A phenylalanine sits just past two glycines near the tail of our target, a DUF1320 domain-containing protein from Alistipes. With the strand before it and a nearby arginine-rich helix, it forms the site facing a 92-residue minibinder.

Target: MTDLLITAAEVLETAFPSNEYVPEGMIVPARIETAQLGFLRPVFGKLYDKLGEEPYAAFCRTYIKPALAYYVRYLMVDEQCAAIGAAGVRQNKSAYTEAVPDSRLHRLRRQARNDADTLLDKAIDYVENNPAMFPEYDPKENIRRRVLIKGGFIL

Starting binder: HDPNIKPFPFLFEVEADGEKIFKFLVVIEVEKQPGAEYTVEIEVYPYANPEGKPTVEIDIYIYADGEEVSLVIITIEIGDDNEVEIDIEQVN

Folding the sequences together gives this model.
Amino acid sequence: MTDLLITAAEVLETAFPSNEYVPEGMIVPARIETAQLGFLRPVFGKLYDKLGEEPYAAFCRTYIKPALAYYVRYLMVDEQCAAIGAAGVRQNKSAYTEAVPDSRLHRLRRQARNDADTLLDKAIDYVENNPAMFPEYDPKENIRRRVLIKGGFIL
Amino acid sequence: HDPNIKPFPFLFEVEADGEKIFKFLVVIEVEKQPGAEYTVEIEVYPYANPEGKPTVEIDIYIYADGEEVSLVIITIEIGDDNEVEIDIEQVN
């Protein structure tokens, strides 16, 4: 297990507002680790290895934890979408299945990812505007700058 | 050429570290709804897969009169020698 930068309680407080309660046990450590390794490490590189250390505590609290919480939310919603698609005719028995149609689940997935990406963009902007505070960060190693997709809908 | 089918073609280029490494065409077909206004929205999401490989997800949404009629998720994994693996999933 990598060192986790957020607790399950913090994820719930940040990305799951109080209008519906998700049990803390559903936020398993492996999901948090997946979010860190999939979305934070490819962006921050060597800086990622230092995020748990004292000099970055305020940065993590203000910028990393909000983004990370929303990536965890994204992974949970994404898992529900994948389960529906893989099952074909079988219905997902999660707490949200009866109240949320498939198209709205897709919308929630998209919204969660875009919210997470927006918060991560804020963190990246802060790091790039304060390079003396973040000497381990290299923008040339940031996956968002290394891999690009061009093109789209054609006629 | 099926008159009950409306095709939506997409041409994408994958670039890694400043070099164009792959180009591909995907055609998404939906049932034609006479008189409908269609909207296409594309989201592009870079990340690392569980093995640490650079990965990009392309989500293509097609709406007819504001209702989602198609969601296609394309996952592109980029290997060490710029080897590209593509997975296409029709979700809707």
């Amino acid at each position: 297990m990598t060192d986790l930068l957020i607790t399950a309680a913090e994820v719930l407080e940040t990305a799951f507002p109080s209008n519906e309660y998700v049990p803390e046990g559903m936020i398993v450590p492996a999901r948090i680790e997946t979010a860190q390794l999939g979305f934070l490490r490819p962006v921050f590189g060597k800086l990622y290895d230092k995020l748990g250390e004292e000099p970055y505590a305020a940065f993590c609290r203000t910028y990393i934890k909000p983004a990370l919480a929303y990536y965890v939310r994204y992974l949970m919603v994404d898992e529900q979408c994948a389960a529906i698609g893989a099952a074909g005719v079988r219905q997902n028995k999660s707490a949200y299945t009866e109240a949320v149609p498939d198209s709205r689940l897709h919308r929630l997935r998209r919204q969660a990812r875009n919210d997470a990406d927006t918060l991560l963009d804020k963190a990246i902007d802060y790091v790039e505007n304060n390079p003396a505070m973040f000497p381990e960060y290299d923008p040339k190693e940031n996956i968002r700058r290394r891999v690009l997709i061009k093109g789209g809908f054609i006629l | 050429h099926d008159p009950n089918i409306k095709p939506f073609p997409f041409l994408f280029e994958v670039e890694a570290d400043g070099e164009k490494i792959f180009k591909f065409l995907v055609v998404i077909e939906v049932e034609k709804q006479p008189g409908a206004e269609y909207t296409v929205e594309i989201e592009v999401y870079p990340y690392a897969n569980p093995e640490g490989k650079p990965t990009v997800e392309i989500d293509i949404y097609i709406y007819a009169d504001g209702e989602e009629v198609s969601l296609v998720i394309i996952t592109i994994e980029i290997g060490d020698d710029n080897e590209v693996e593509i997975d296409i999933e029709q979700v809707n």

Every structure and effect on binding here comes from a prediction model, not a laboratory test. Each trial alters the best design so far, the incumbent.

The first trial puts methionine in place of binder Pro9, glutamine in place of Leu11 and glutamate in place of Pro46. Pro9 and Leu11 lie along target Gly152 to Ile154, while Pro46 meets target Arg113 and Arg144. What is your verdict? Unfavourable: predicted binding goes down. Met9 and Gln11 keep backbone bonds to the tail, but Glu46 trades both arginines for target Ile143. No single substitution can be blamed.

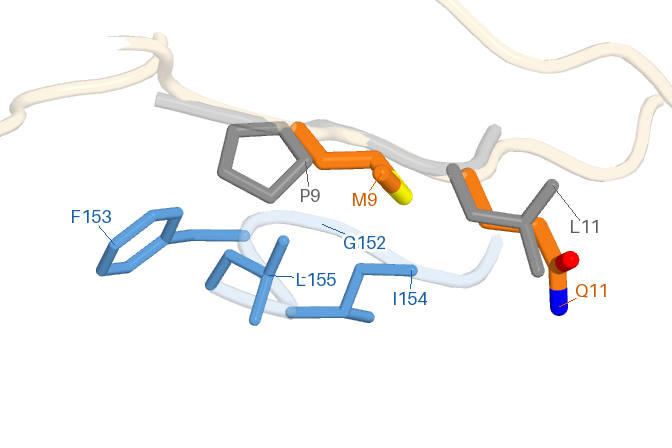
Methionine and glutamine in place of Pro9 and Leu11 beside target Gly152 to Leu155, with old side chains gray, new ones orange and target residues blue. Only one of the repeated predictions is pictured each time, with dashes for its possible hydrogen bonds; the description keeps to bonds found in a majority of the models.

Binder Tyr47 rests against target Phe39. Is a variant with valine in its place a stronger binder? No, it is predicted to be far weaker. The complex has no reliable arrangement, suggesting that short, branched valine is a poor stand-in for a ring here.

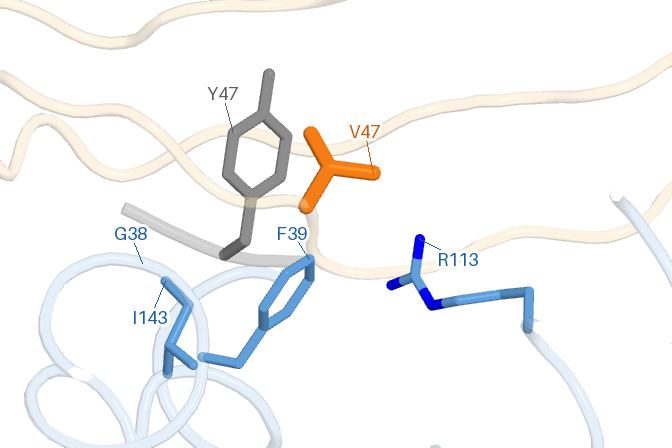
Valine in place of Tyr47, near target Gly38 and Phe39.

Say we put lysine in place of binder Ile78, which touches target Val147. Gain, loss or no real change? A large predicted loss. The binder finds no dependable placement, plausibly because a charge is costly in these hydrophobic surroundings.

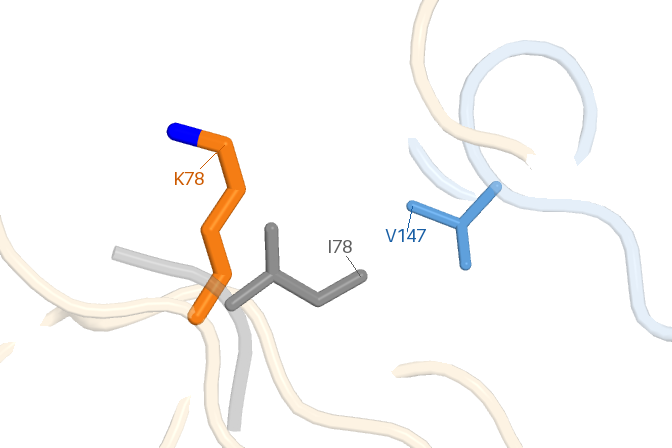
Lysine in place of Ile78, near target Val147.

Next come histidine in place of Pro9, leucine in place of Phe10 and glutamate in place of Tyr45. The first two originals touch target Phe153, while Tyr45 leans on target Arg113 and hydrogen-bonds to Asn114. Does this variant retain, exceed or fall short of the incumbent's binding? It falls far short in the prediction. With no trustworthy complex to inspect, the cause stays open.

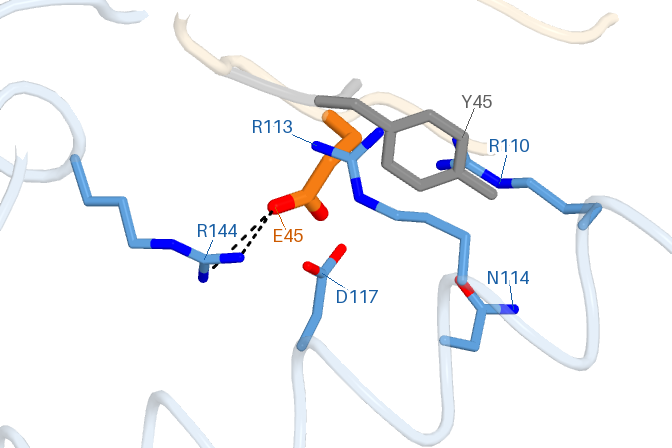
Glutamate in place of Tyr45, near target Arg113, Asn114 and Asp117.

Binder Phe22, on the second strand, makes no consistent contact with the target. Does aspartate in its place outperform the incumbent? Yes, modelled binding improves, and this variant becomes the incumbent. Asp22 also stays clear of the target. Binder Asn92 now touches target His106, but the contacts do not really explain the gain.

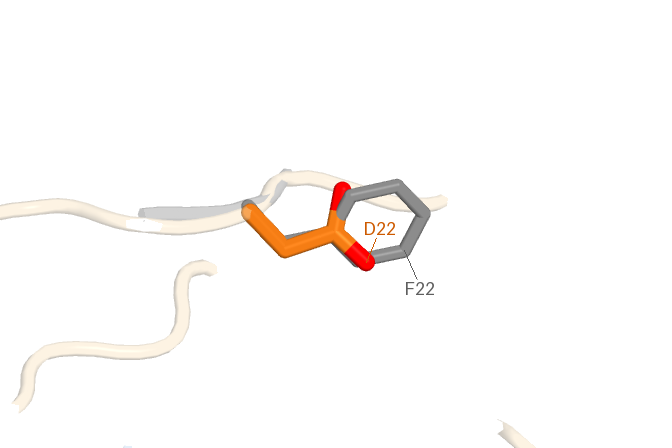
Aspartate in place of Phe22, with no target residue near enough to draw.

Binder Tyr47 touches target Phe39, Glu57 pairs with target Arg109, and Tyr63 hydrogen-bonds to target Arg110. What verdict would you give phenylalanine, arginine and asparagine in their respective places? Very unfavourable: predicted binding drops sharply. Phe47 keeps its partner, but Asn63 does not. Arg57 reaches target Tyr74 and Asp78 yet sits close to Arg109, which also loses its salt bridge to binder Asp59. Charge repulsion is a likely contributor, though it is not isolated.

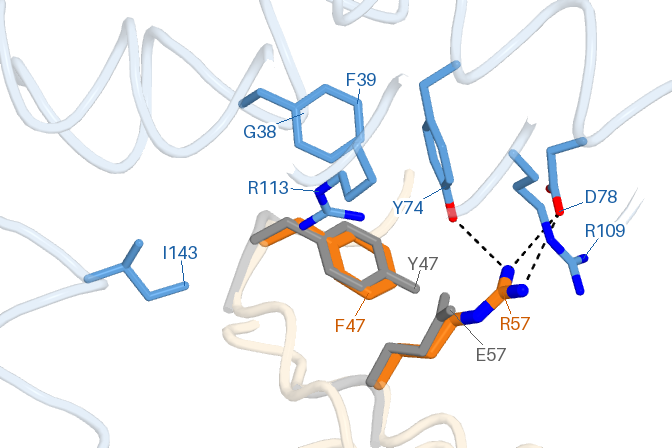
Phenylalanine and arginine in place of Tyr47 and Glu57, near target Phe39, Tyr74, Asp78 and Arg109.

Is the binder stronger with histidine in place of Tyr45, the residue contacting target Arg113 and Asn114? Yes, it is predicted to be stronger, and His45 is carried forward. It still lies against Arg113 but now hydrogen-bonds to target Asp117. The smaller ring may preserve the packing while finding a better polar partner.

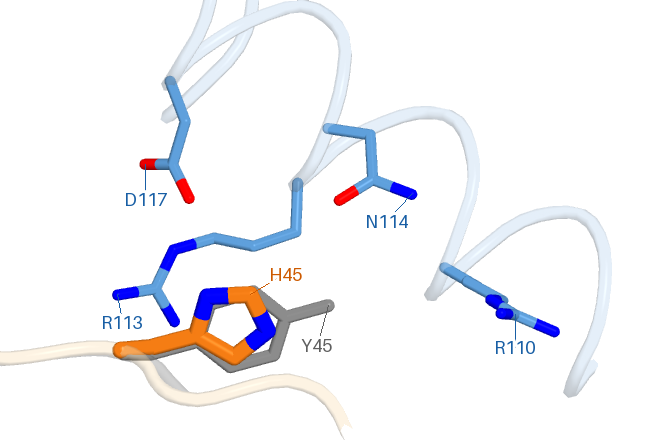
Histidine in place of Tyr45, near target Arg113, Asn114 and Asp117.

Say we combine phenylalanine in place of Leu25, aspartate in place of Glu43 and glutamate in place of Pro54. Leu25 grazes target Ile154, Glu43 engages target Arg110 and Asn114, and Pro54 touches target Ile143. Gain, loss or no real change? A computed gain, and all three join the incumbent. Phe25 settles against Ile154, Asp43 keeps only the Arg110 salt bridge, and Glu54 adds one to target Arg146 while still touching Ile143. The extra charge pair may help, but the credit belongs to the set.

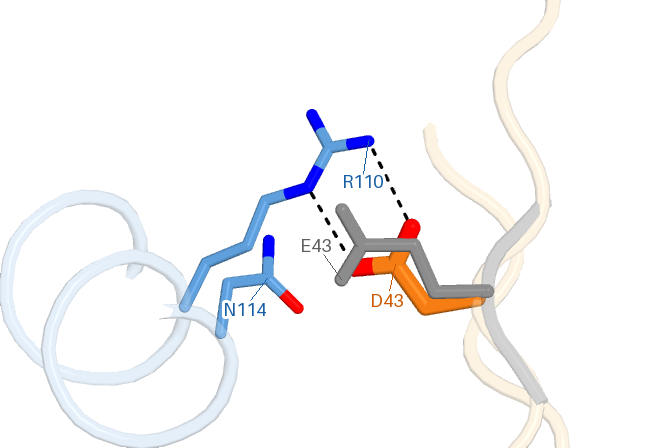
Aspartate in place of Glu43, near target Arg110 and Asn114.

Binder Phe8 and Phe10 both press on target Phe153, and Val56 meets target Val147 and Ile149. With glutamine, leucine and isoleucine in their respective places, is the incumbent's binding retained, exceeded or missed? Predicted binding falls short. Ile56 keeps its partners, but Gln8 and Leu10 only brush the tail, and binder Pro9 loses its backbone bond to target Ile154. The two rings probably help hold that tail in position.

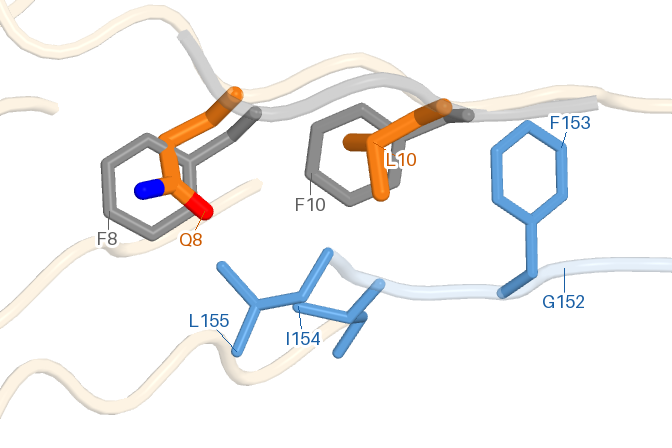
Glutamine and leucine in place of Phe8 and Phe10, near target Phe153 and Ile154.

Does tryptophan in place of Phe25, which touches target Ile154, outperform the incumbent? No, they are predicted to perform alike, so Phe25 stays. Trp25 has no lasting contact with the target, which suggests that this touch contributes little.

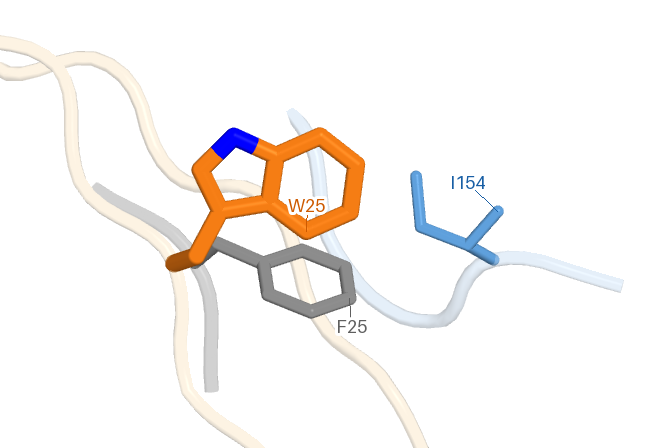
Tryptophan in place of Phe25, near target Ile154.

Binder Glu13 shares a backbone hydrogen bond with target Lys150. What is your verdict on asparagine in its place? Neutral: modelled binding is flat, and the incumbent stands. Asn13 makes the same bond, presumably because main-chain pairing asks little of this side chain.

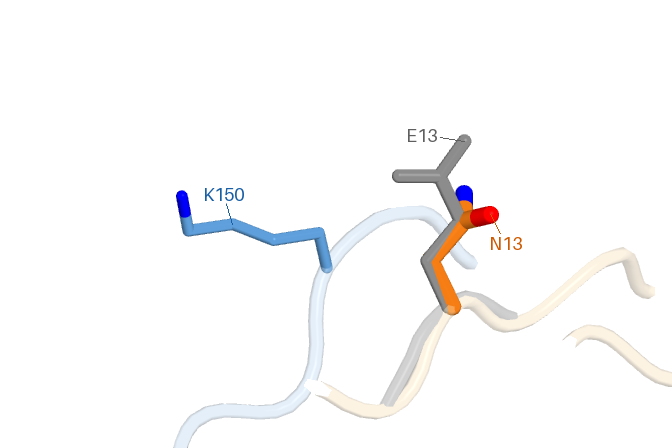
Asparagine in place of Glu13, near target Lys150.

Binder Ala48 bonds to the backbone of target Gly38 and rests on Pro42. Does histidine in its place make a stronger binder? No, it is expected to bind about as well and is not kept. His48 preserves both contacts, so there seems to be room for a ring but little reward.

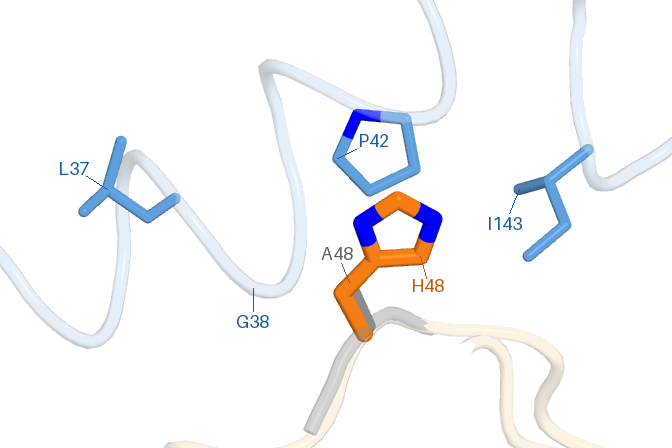
Histidine in place of Ala48, near target Gly38 and Pro42.

Say we put phenylalanine in place of Val14, proline in place of Asp43 and alanine in place of Val44. Both valines touch target Ile149, and Asp43 pairs with target Arg110. Gain, loss or no real change? A large predicted loss. Phe14 reaches target Val147 and Ile149, but Pro43 gives up the salt bridge and Ala44 loses contact. Proline may also distort the binder's third strand, though these effects cannot be separated.

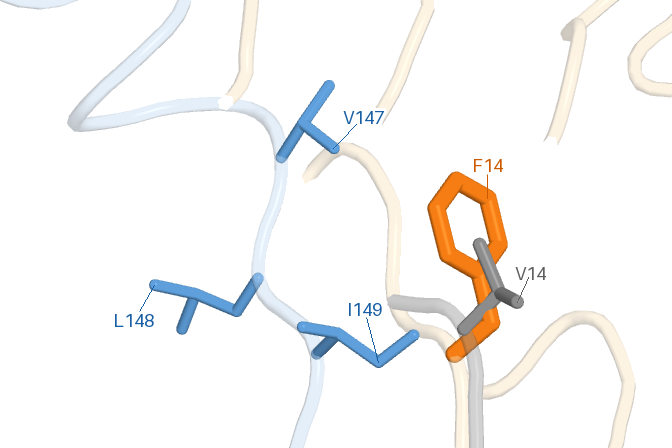
Phenylalanine in place of Val14, near target Val147, Leu148 and Ile149.

Now take asparagine in place of Leu11 and tyrosine in place of both Glu15 and Phe25. Leu11 and Phe25 touch target Ile154, while Glu15 bonds to the backbone of target Leu148 and forms a salt bridge with Lys150. Does this variant outperform the incumbent? No, they perform alike in the model, and the incumbent stays. The salt bridge goes, but backbone bonds and packing survive at these positions, which appears to be enough.

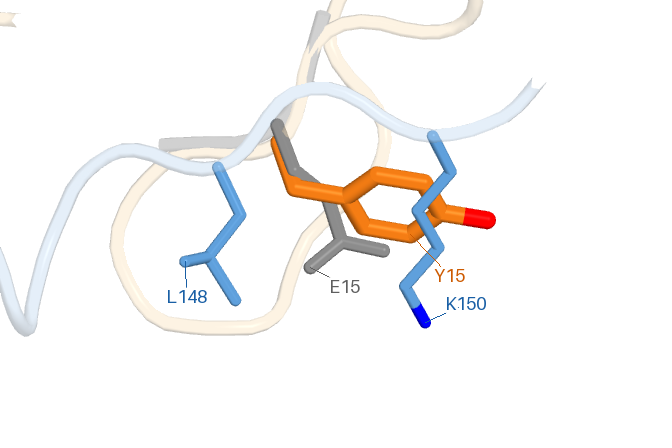
Tyrosine in place of Glu15, near target Leu148 and Lys150.

What verdict would you give serine in place of Tyr47, the partner of target Phe39? Unfavourable: predicted binding goes down. Ser47 still touches Phe39 but offers much less surface. Together with the valine result, this suggests that the position prefers an aromatic ring.

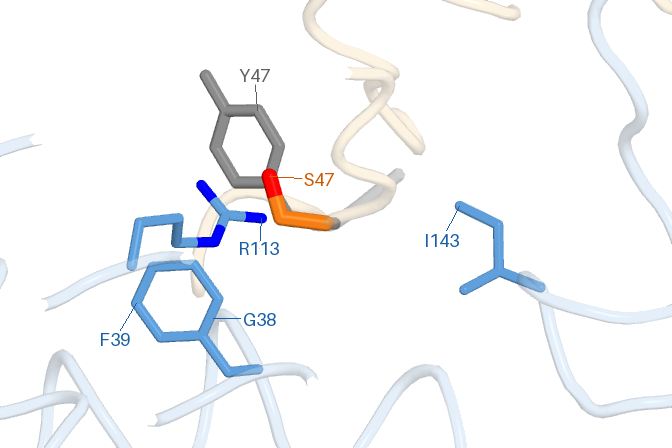
Serine in place of Tyr47, near target Gly38 and Phe39.

The best design comes from the eighth trial and carries Asp22, Phe25, Asp43, His45 and Glu54. It is predicted to bind far better than the starting binder, through a confidently modelled interface.

Final binder: HDPNIKPFPFLFEVEADGEKIDKFFVVIEVEKQPGAEYTVEIDVHPYANPEGKETVEIDIYIYADGEEVSLVIITIEIGDDNEVEIDIEQVN

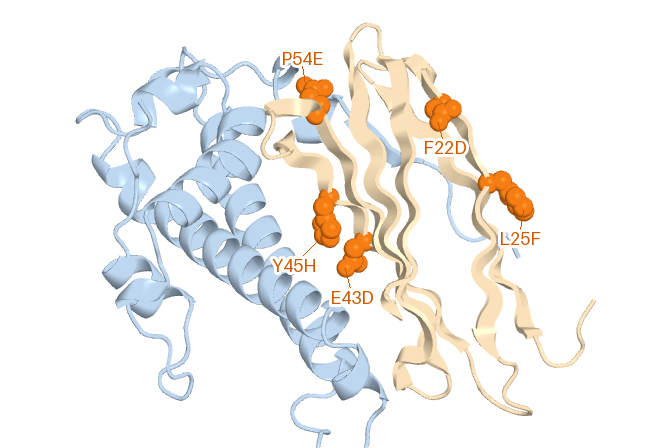
The whole final complex, with the target pale blue, the binder pale orange and side chains that differ from the start as orange spheres.

The predictions favour a binder whose backbone, from Pro9 to Asp17, pairs with the target's Arg146 to Ile154 stretch. Side chains at binder positions 11, 13 and 15 have some freedom, as do those at 25 and 48. Around that pairing, the better designs keep hydrophobic cover: rings at 8 and 10 for target Phe153, and Val14, Val44, Val56 and Ile78 around target Val147 and Ile149.

Against the target's helices, the predictions favour tyrosine at binder position 47 for Phe39, histidine at 45 for Arg113 and Asp117, and acidic residues at 41, 43, 54, 57 and 59 for Arg109, Arg110 and Arg146. They also prefer aspartate to phenylalanine at 22, for unclear reasons. They disfavour small side chains at 47 and lysine at 78. On the weaker evidence of combined substitutions, they also argue against arginine at 57, proline at 43 and removing the rings at 8 and 10.